Designing a minibinder against a bacterial hydrogenase maturation protease

The target was a bacterial hydrogenase maturation protease, or possibly one domain of it: MKKRVREGKIVILGVGNLLLGDEGVGVHLIQKLREMEIGEGIELVDGGTSLLDFIPQREDVSKLIIVDAIKLGGKPGTTYKICVDSSLLKGAKGMTSLHQLGVVETLAIAQKMGKLPPTIIIGIEPKEIGYGLKLSSEVERKMGKMVNLILGEVKDKRN

The starting binder had this sequence: MSAAWYPAAAYRRRGGGYVEVEIDDGFIILSLEEAFELYSLYPELEEEEEDDDEDEEAAERLRRRMREVYERAARRTREEMERERRRR

The predicted pose of the binder on its target:
Amino acid sequence: MKKRVREGKIVILGVGNLLLGDEGVGVHLIQKLREMEIGEGIELVDGGTSLLDFIPQREDVSKLIIVDAIKLGGKPGTTYKICVDSSLLKGAKGMTSLHQLGVVETLAIAQKMGKLPPTIIIGIEPKEIGYGLKLSSEVERKMGKMVNLILGEVKDKRN
Amino acid sequence: MSAAWYPAAAYRRRGGGYVEVEIDDGFIILSLEEAFELYSLYPELEEEEEDDDEDEEAAERLRRRMREVYERAARRTREEMERERRRR
């Protein structure tokens, strides 16, 4: 009798621009996670500003966690978890527009190009977007919470 | 934020996409359509706030529209949480 199939890799993909204040939060989180011991089977990817180029198309990836600054009108430092199901991504063919949340639009394109793993987006509302290498205090205070949200998704094997 | 944040959010995920939004004592659930509406309004608000000919009334109308989306979603979320708390 065959044992349970090996779990695939979990990819954590940070997106953003380190030169533009809070827009760099996704990349800052990747750098922070690299300093931690976060377990086996986890791949940390600094996607910079090129999200589409770094979305994995590999069959050995069981989950994709994208981390980004997301503007949904919450107070600076508000965190978001965006749960996108595969029917929504396929339904992008039936939707009249692909200019929804920019990350979701990019995921729809990636799904058309190949196999997209189950994906969760963890976002944080920025305060300051402009030239600068530092996160705002509002975003910086939430870095620990963001790490906890990310690691919670690492342990959650649901699609 | 505590474990209550995660468990309450989990049992609301039945189908389709959604967004969980952090608030002080819990979360608000947005549909993806609501998230799309907010996302499409944000660039318009930024343009009004950055324009040298800034129109404060237009910016305030956009802020009000965004607030209305959140208020509607918050009412729905609160009603759903109350209903689930009473379910036996």

Nothing was measured in the laboratory, and every structure and outcome below is a computed prediction.

The first variant carried the binder change Y42->R and scored far below the starting design. In the binder's second helix, Y42 had rested against target K71 and G73 and hydrogen-bonded to target E125. With arginine, no reliable binding arrangement emerged, perhaps because a positive charge was unwelcome beside that lysine.

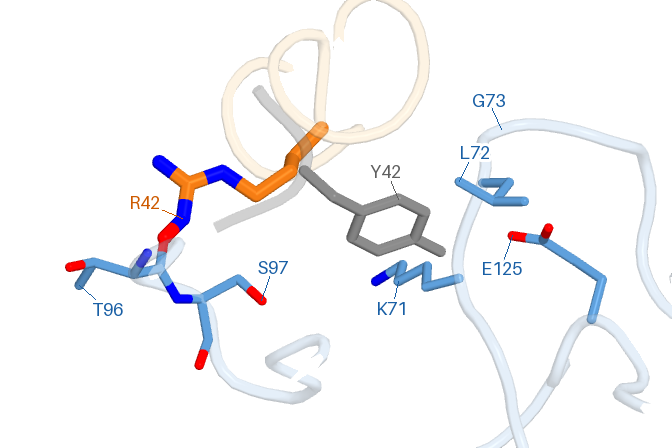
Y42->R near target K71, G73 and E125, with the old side chain in gray, the new one in orange and target residues in blue. In every panel, a dashed line is a polar contact in that particular model; the description keeps to bonds found in a majority of the models.

E20->K, in the binder's first strand, greatly reduced predicted binding. E20 had held target K81 through both a backbone hydrogen bond and a salt bridge. Reversing the charge probably turned attraction into repulsion, and the binder could no longer be placed with confidence.

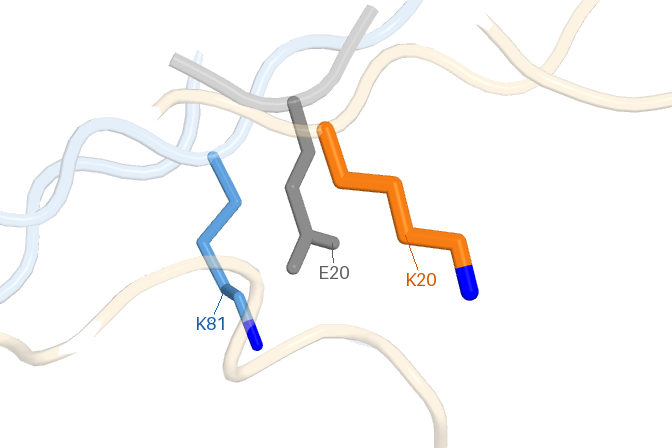
E20->K beside target K81, with the variant laid onto the earlier pose.

With L38->R in the second helix and M66->L in the third, the modelled interaction became much weaker. Binder L38 had packed against target L72, whereas M66 had only grazed target L72 and G73. Putting a charge into a hydrophobic contact could explain why no dependable pose remained, but neither change was tested alone.

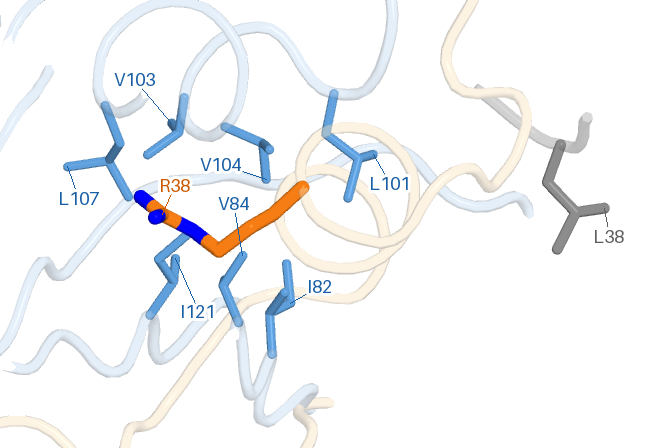
L38->R laid onto the earlier pose, with target residues including I82, V84, L101 and V104.

A9->D left predicted binding essentially unchanged. Neither residue at this first-helix position made lasting contact with the target, and the starting design remained the current lead.

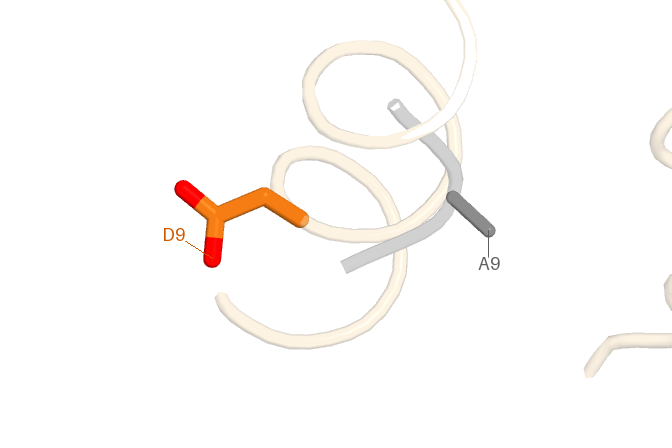
A9->D, with the old binder laid onto the new pose and no target residue close enough to draw.

The variant Y39->V scored about level with the current lead. Valine touched target Q100 and L101 from the second helix, as tyrosine had, which suggested that the aromatic ring was dispensable.

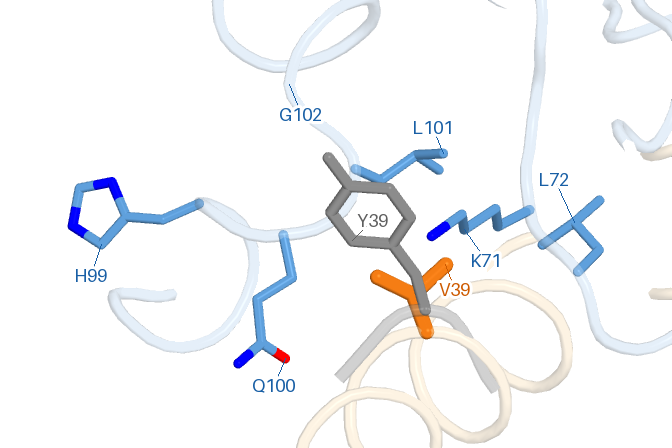
Y39->V among target K71, L72, Q100 and L101.

Y70->F, in the third helix, came out behind in the prediction. Tyrosine had leaned on target L72 and hydrogen-bonded to its backbone. Phenylalanine, which lacks the hydroxyl, lay against target G73 and G74 instead. Binder M66 gained a contact with target G73, but this apparently did not repay the loss of the polar anchor.

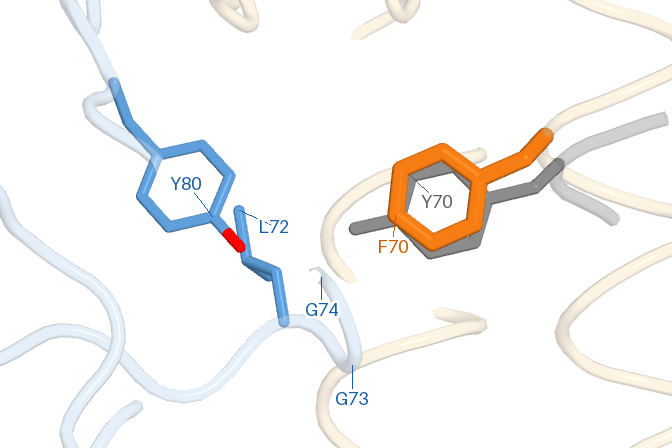
Y70->F with target L72, G73, G74 and Y80.

The pair Y18->F and M66->P was far inferior by the score. Binder Y18, in the first strand, had touched target C83 and paired with its backbone, while M66 had lain at the fringe of the interface. The variant had no trustworthy pose. Proline may have disrupted the third helix, although its effect could not be separated from that of the strand change.

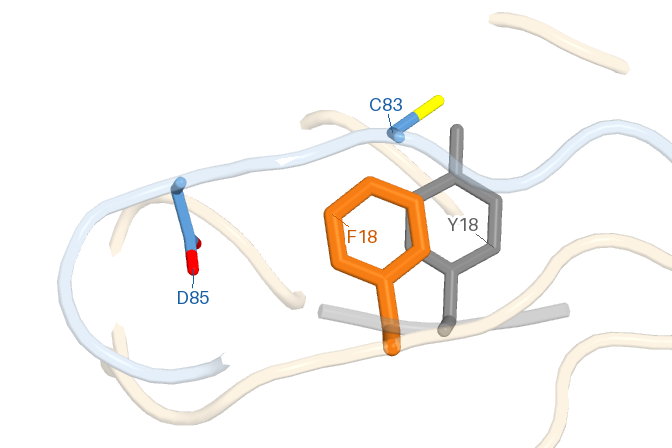
Y18->F near target C83 and D85.

Y39->A improved predicted binding and became the current lead. Alanine still reached target Q100 and L101, and new contacts appeared along the second helix: binder L32 with target V84, binder F36 with target S97, and binder S40 with target Q100. Alanine favors helices and may have let this one settle more snugly than a rigid ring or a branched valine allowed.

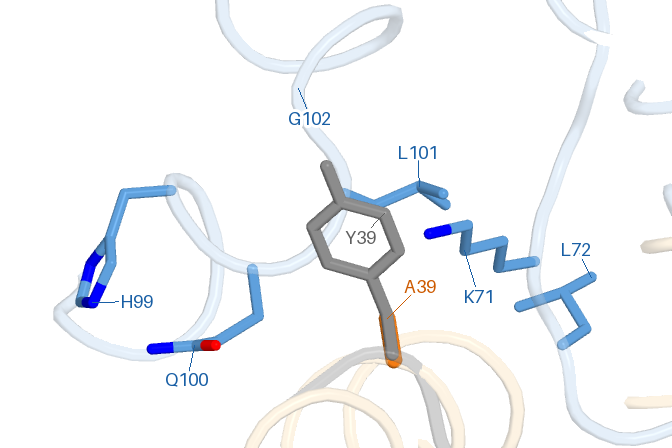
Y39->A among target K71, L72, Q100 and L101.

Combining Y18->I with Y70->K put the next variant far behind the current lead in the prediction. The binder's tyrosines had engaged target C83 and L72, respectively, and without them its placement became uncertain. Lysine would be a poor mimic of the ring and hydroxyl of Y70, but either change could have been responsible.

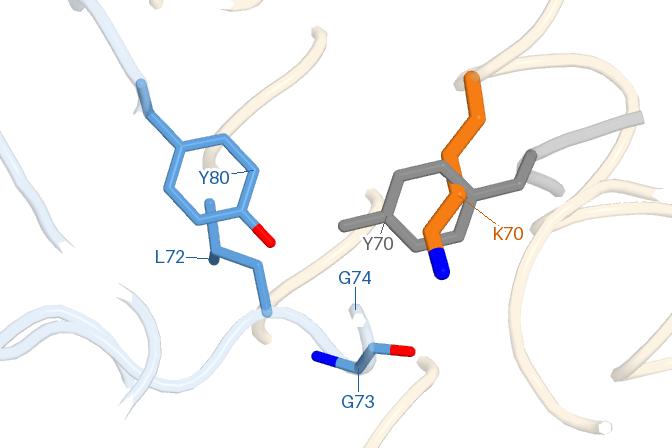
Y70->K with target L72, G73, G74 and Y80.

A39->R made little difference to the score, so alanine stayed. Arginine hydrogen-bonded to the backbones of target K71 and Q100 and also lay against L72 and L101. Meanwhile binder L32, F36 and S40 lost their contacts with target V84, V104 and Q100, respectively, although binder F36 and Y42 found new ones. Gains and losses seemed to cancel, and the position evidently had room for a long, flexible side chain.

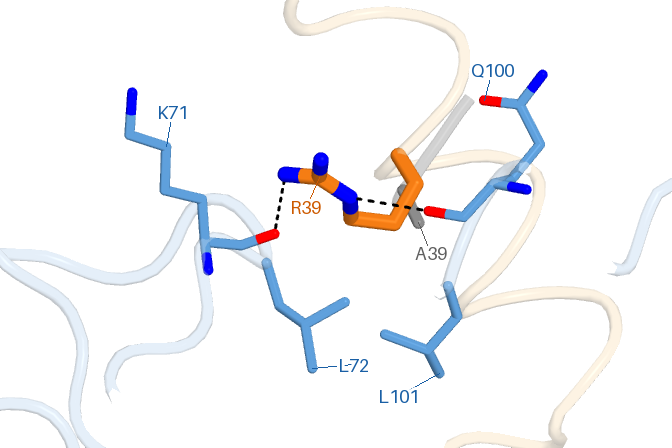
A39->R beside target K71, L72, Q100 and L101.

Predicted binding fell sharply with V21->I in the first strand. Isoleucine met target Y80 just as valine had, but binder Y42 lost its hydrogen bond to target E125, and binder Y70 lost its packing against target L72. The extra carbon may have nudged the binder out of position, though the contacts did not fully explain so large a drop.

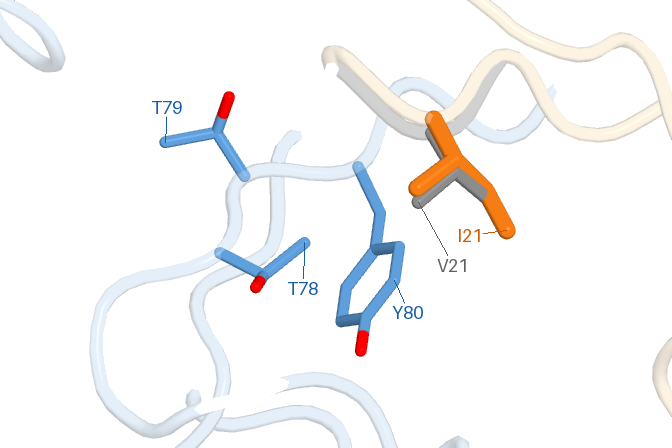
V21->I facing target T78, T79 and Y80.

At the next strand position, E22->M made the modelled interaction much weaker. Glutamate had formed hydrogen bonds with target T79 and a salt bridge with target K145. Methionine offered no charge to pair with the lysine, a likely reason why no convincing complex was found.

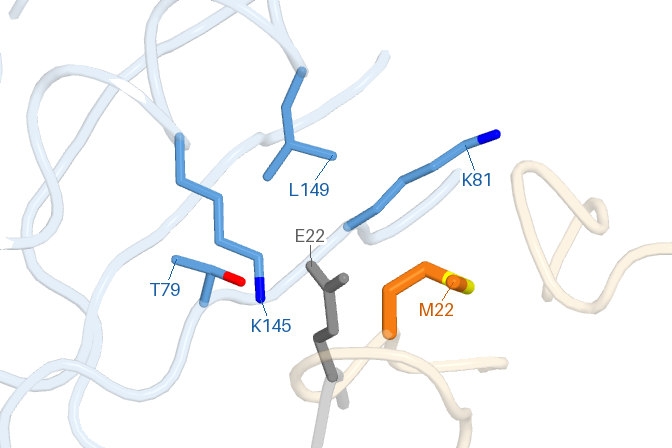
E22->M with target T79, K81, K145 and L149.

F36->I, in the second helix, roughly tied with the current lead and was not kept. Isoleucine preserved the contacts with target S97, L98 and L101 but did not reach V104, and binder L32 parted from target V84. A smaller hydrophobic side chain seemed adequate for this largely nonpolar patch.

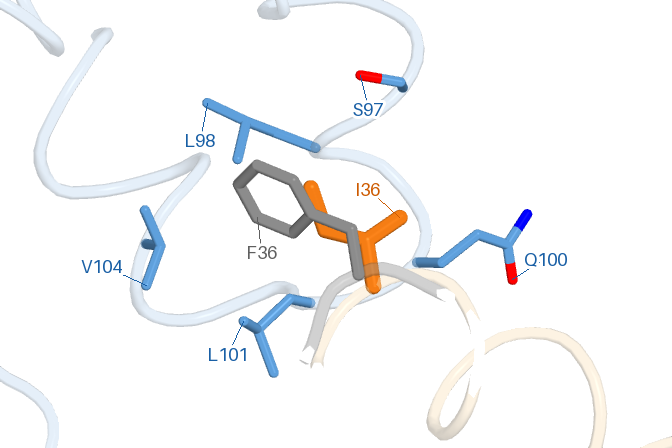
F36->I with target S97, L98, L101 and V104.

The change I23->D scored above the current lead and was carried forward. Isoleucine had made no steady contact from this first-strand position, whereas aspartate touched target K75 and T78. In the adjoining binder loop, D24 gained a salt bridge to target K142 and D25 one to target K75. Binder E22 exchanged one hydrogen bond to target T79 for another made through its backbone, and binder Y42 lost its bond to target E125. Drawing the acidic loop toward the lysines plausibly outweighed that loss.

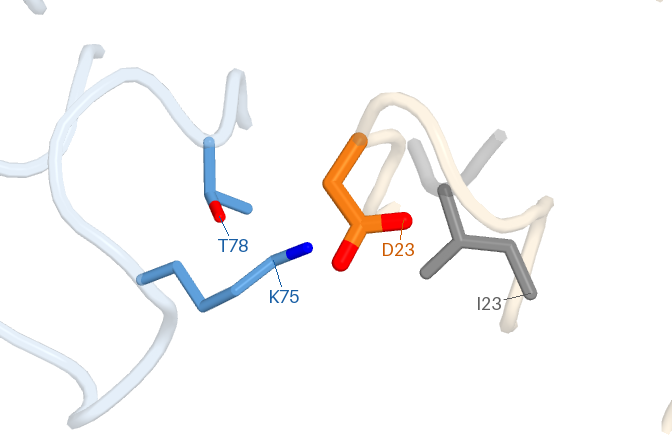
I23->D beside target K75 and T78.

With A10->S, predicted binding held steady and the current lead stood. This first-helix position had no persistent partner on the target, before or after the hydroxyl was added.

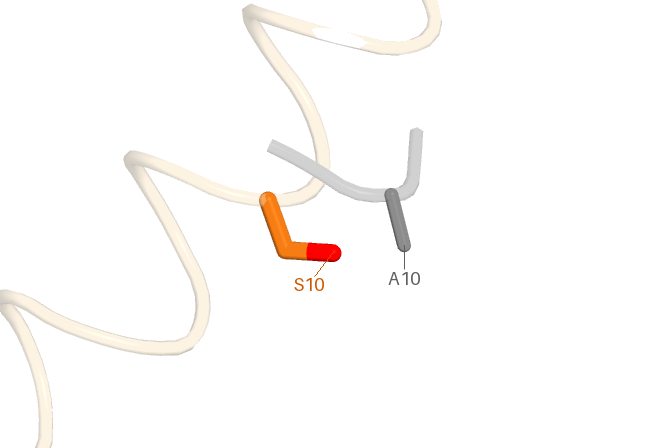
A10->S, with the old binder laid onto the new pose and no target residue near enough to show.

Together, Y42->S and P43->A in the second helix came out ahead in the prediction, and both entered the current lead. Serine kept the contact with target K71 and hydrogen-bonded to the backbone of target G73, against which tyrosine had only packed. Binder P43 had brushed target Q100, while alanine made no steady contact, and binder D23 no longer touched target K75. The new hydrogen bond, a more regular helix without proline, or both could account for the gain.

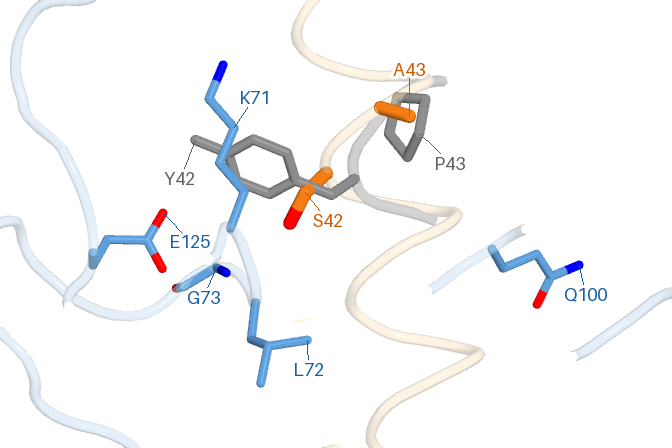
Y42->S and P43->A near target K71, G73, Q100 and E125.

E57->A, in the third helix, scored much like the current lead and was set aside. Neither glutamate nor alanine engaged the target in a sustained way.

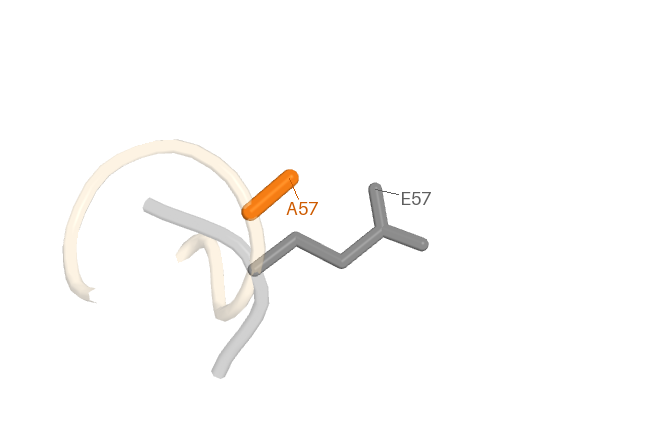
E57->A, with no target residue close enough to draw.

The loop change G16->L left the modelled interaction about as strong as before and was not adopted. Leucine, like glycine, only skimmed target D85, whose charge offers little to a hydrophobic side chain. Binder D23 regained its contact with target K75, to no evident benefit.

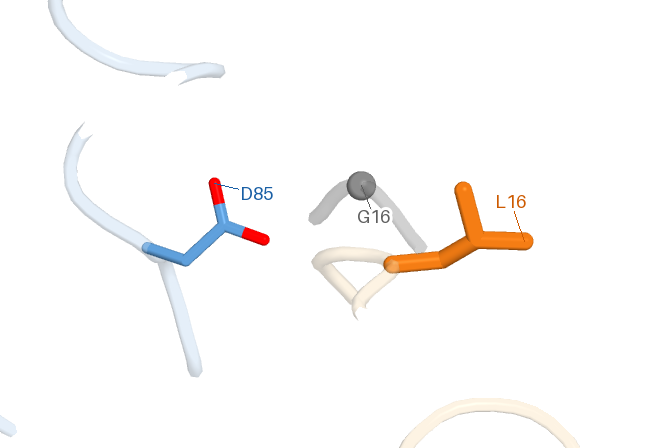
G16->L next to target D85.

The best design overall carried Y39->A, I23->D, Y42->S and P43->A. It scored far above the starting binder, and its interface was predicted with confidence.

Its sequence was: MSAAWYPAAAYRRRGGGYVEVEDDDGFIILSLEEAFELASLSAELEEEEEDDDEDEEAAERLRRRMREVYERAARRTREEMERERRRR

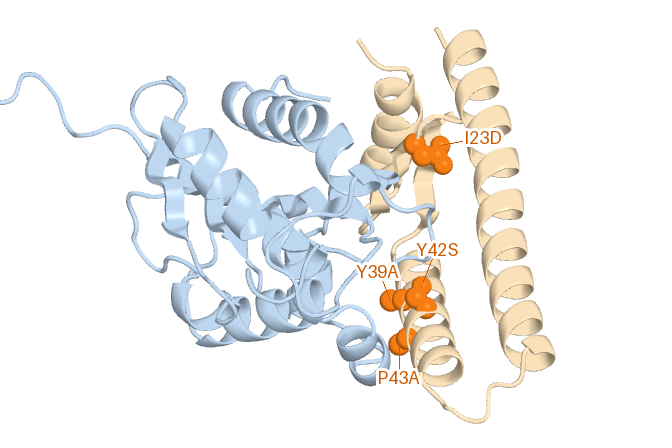
The whole final complex, with the target in pale blue, the binder in pale orange and the side chains that differ from the start as orange spheres.

The predictions favored a binder strand paired with the target backbone at T79, K81 and C83, with acidic side chains facing the surrounding lysines. Binder E20, E22, D24 and D25 formed salt bridges with target K81, K145, K142 and K75, respectively, and aspartate was preferred to isoleucine at position 23. Binder Y18 covered target C83, while the compact V19 and V21 met target Y80.

From the helices, the favored design offered hydrophobic side chains: L32 to target V84 and L88, F36 to the patch around target L98 and L101, and A35 and L38 to target L72. Binder Y70 anchored the backbone of target L72, and binder E46 paired with target K71. Alanine suited position 39, with arginine about as good, and serine at 42 with alanine at 43 did well as a pair. The predictions argued against a positive charge at binder position 20 or 42, replacing the acid at 22 with methionine, enlarging V21 to isoleucine, and removing the hydroxyl of Y70. Arginine at 38, proline at 66 and lysine at 70 also looked best avoided, though each was seen only alongside another change.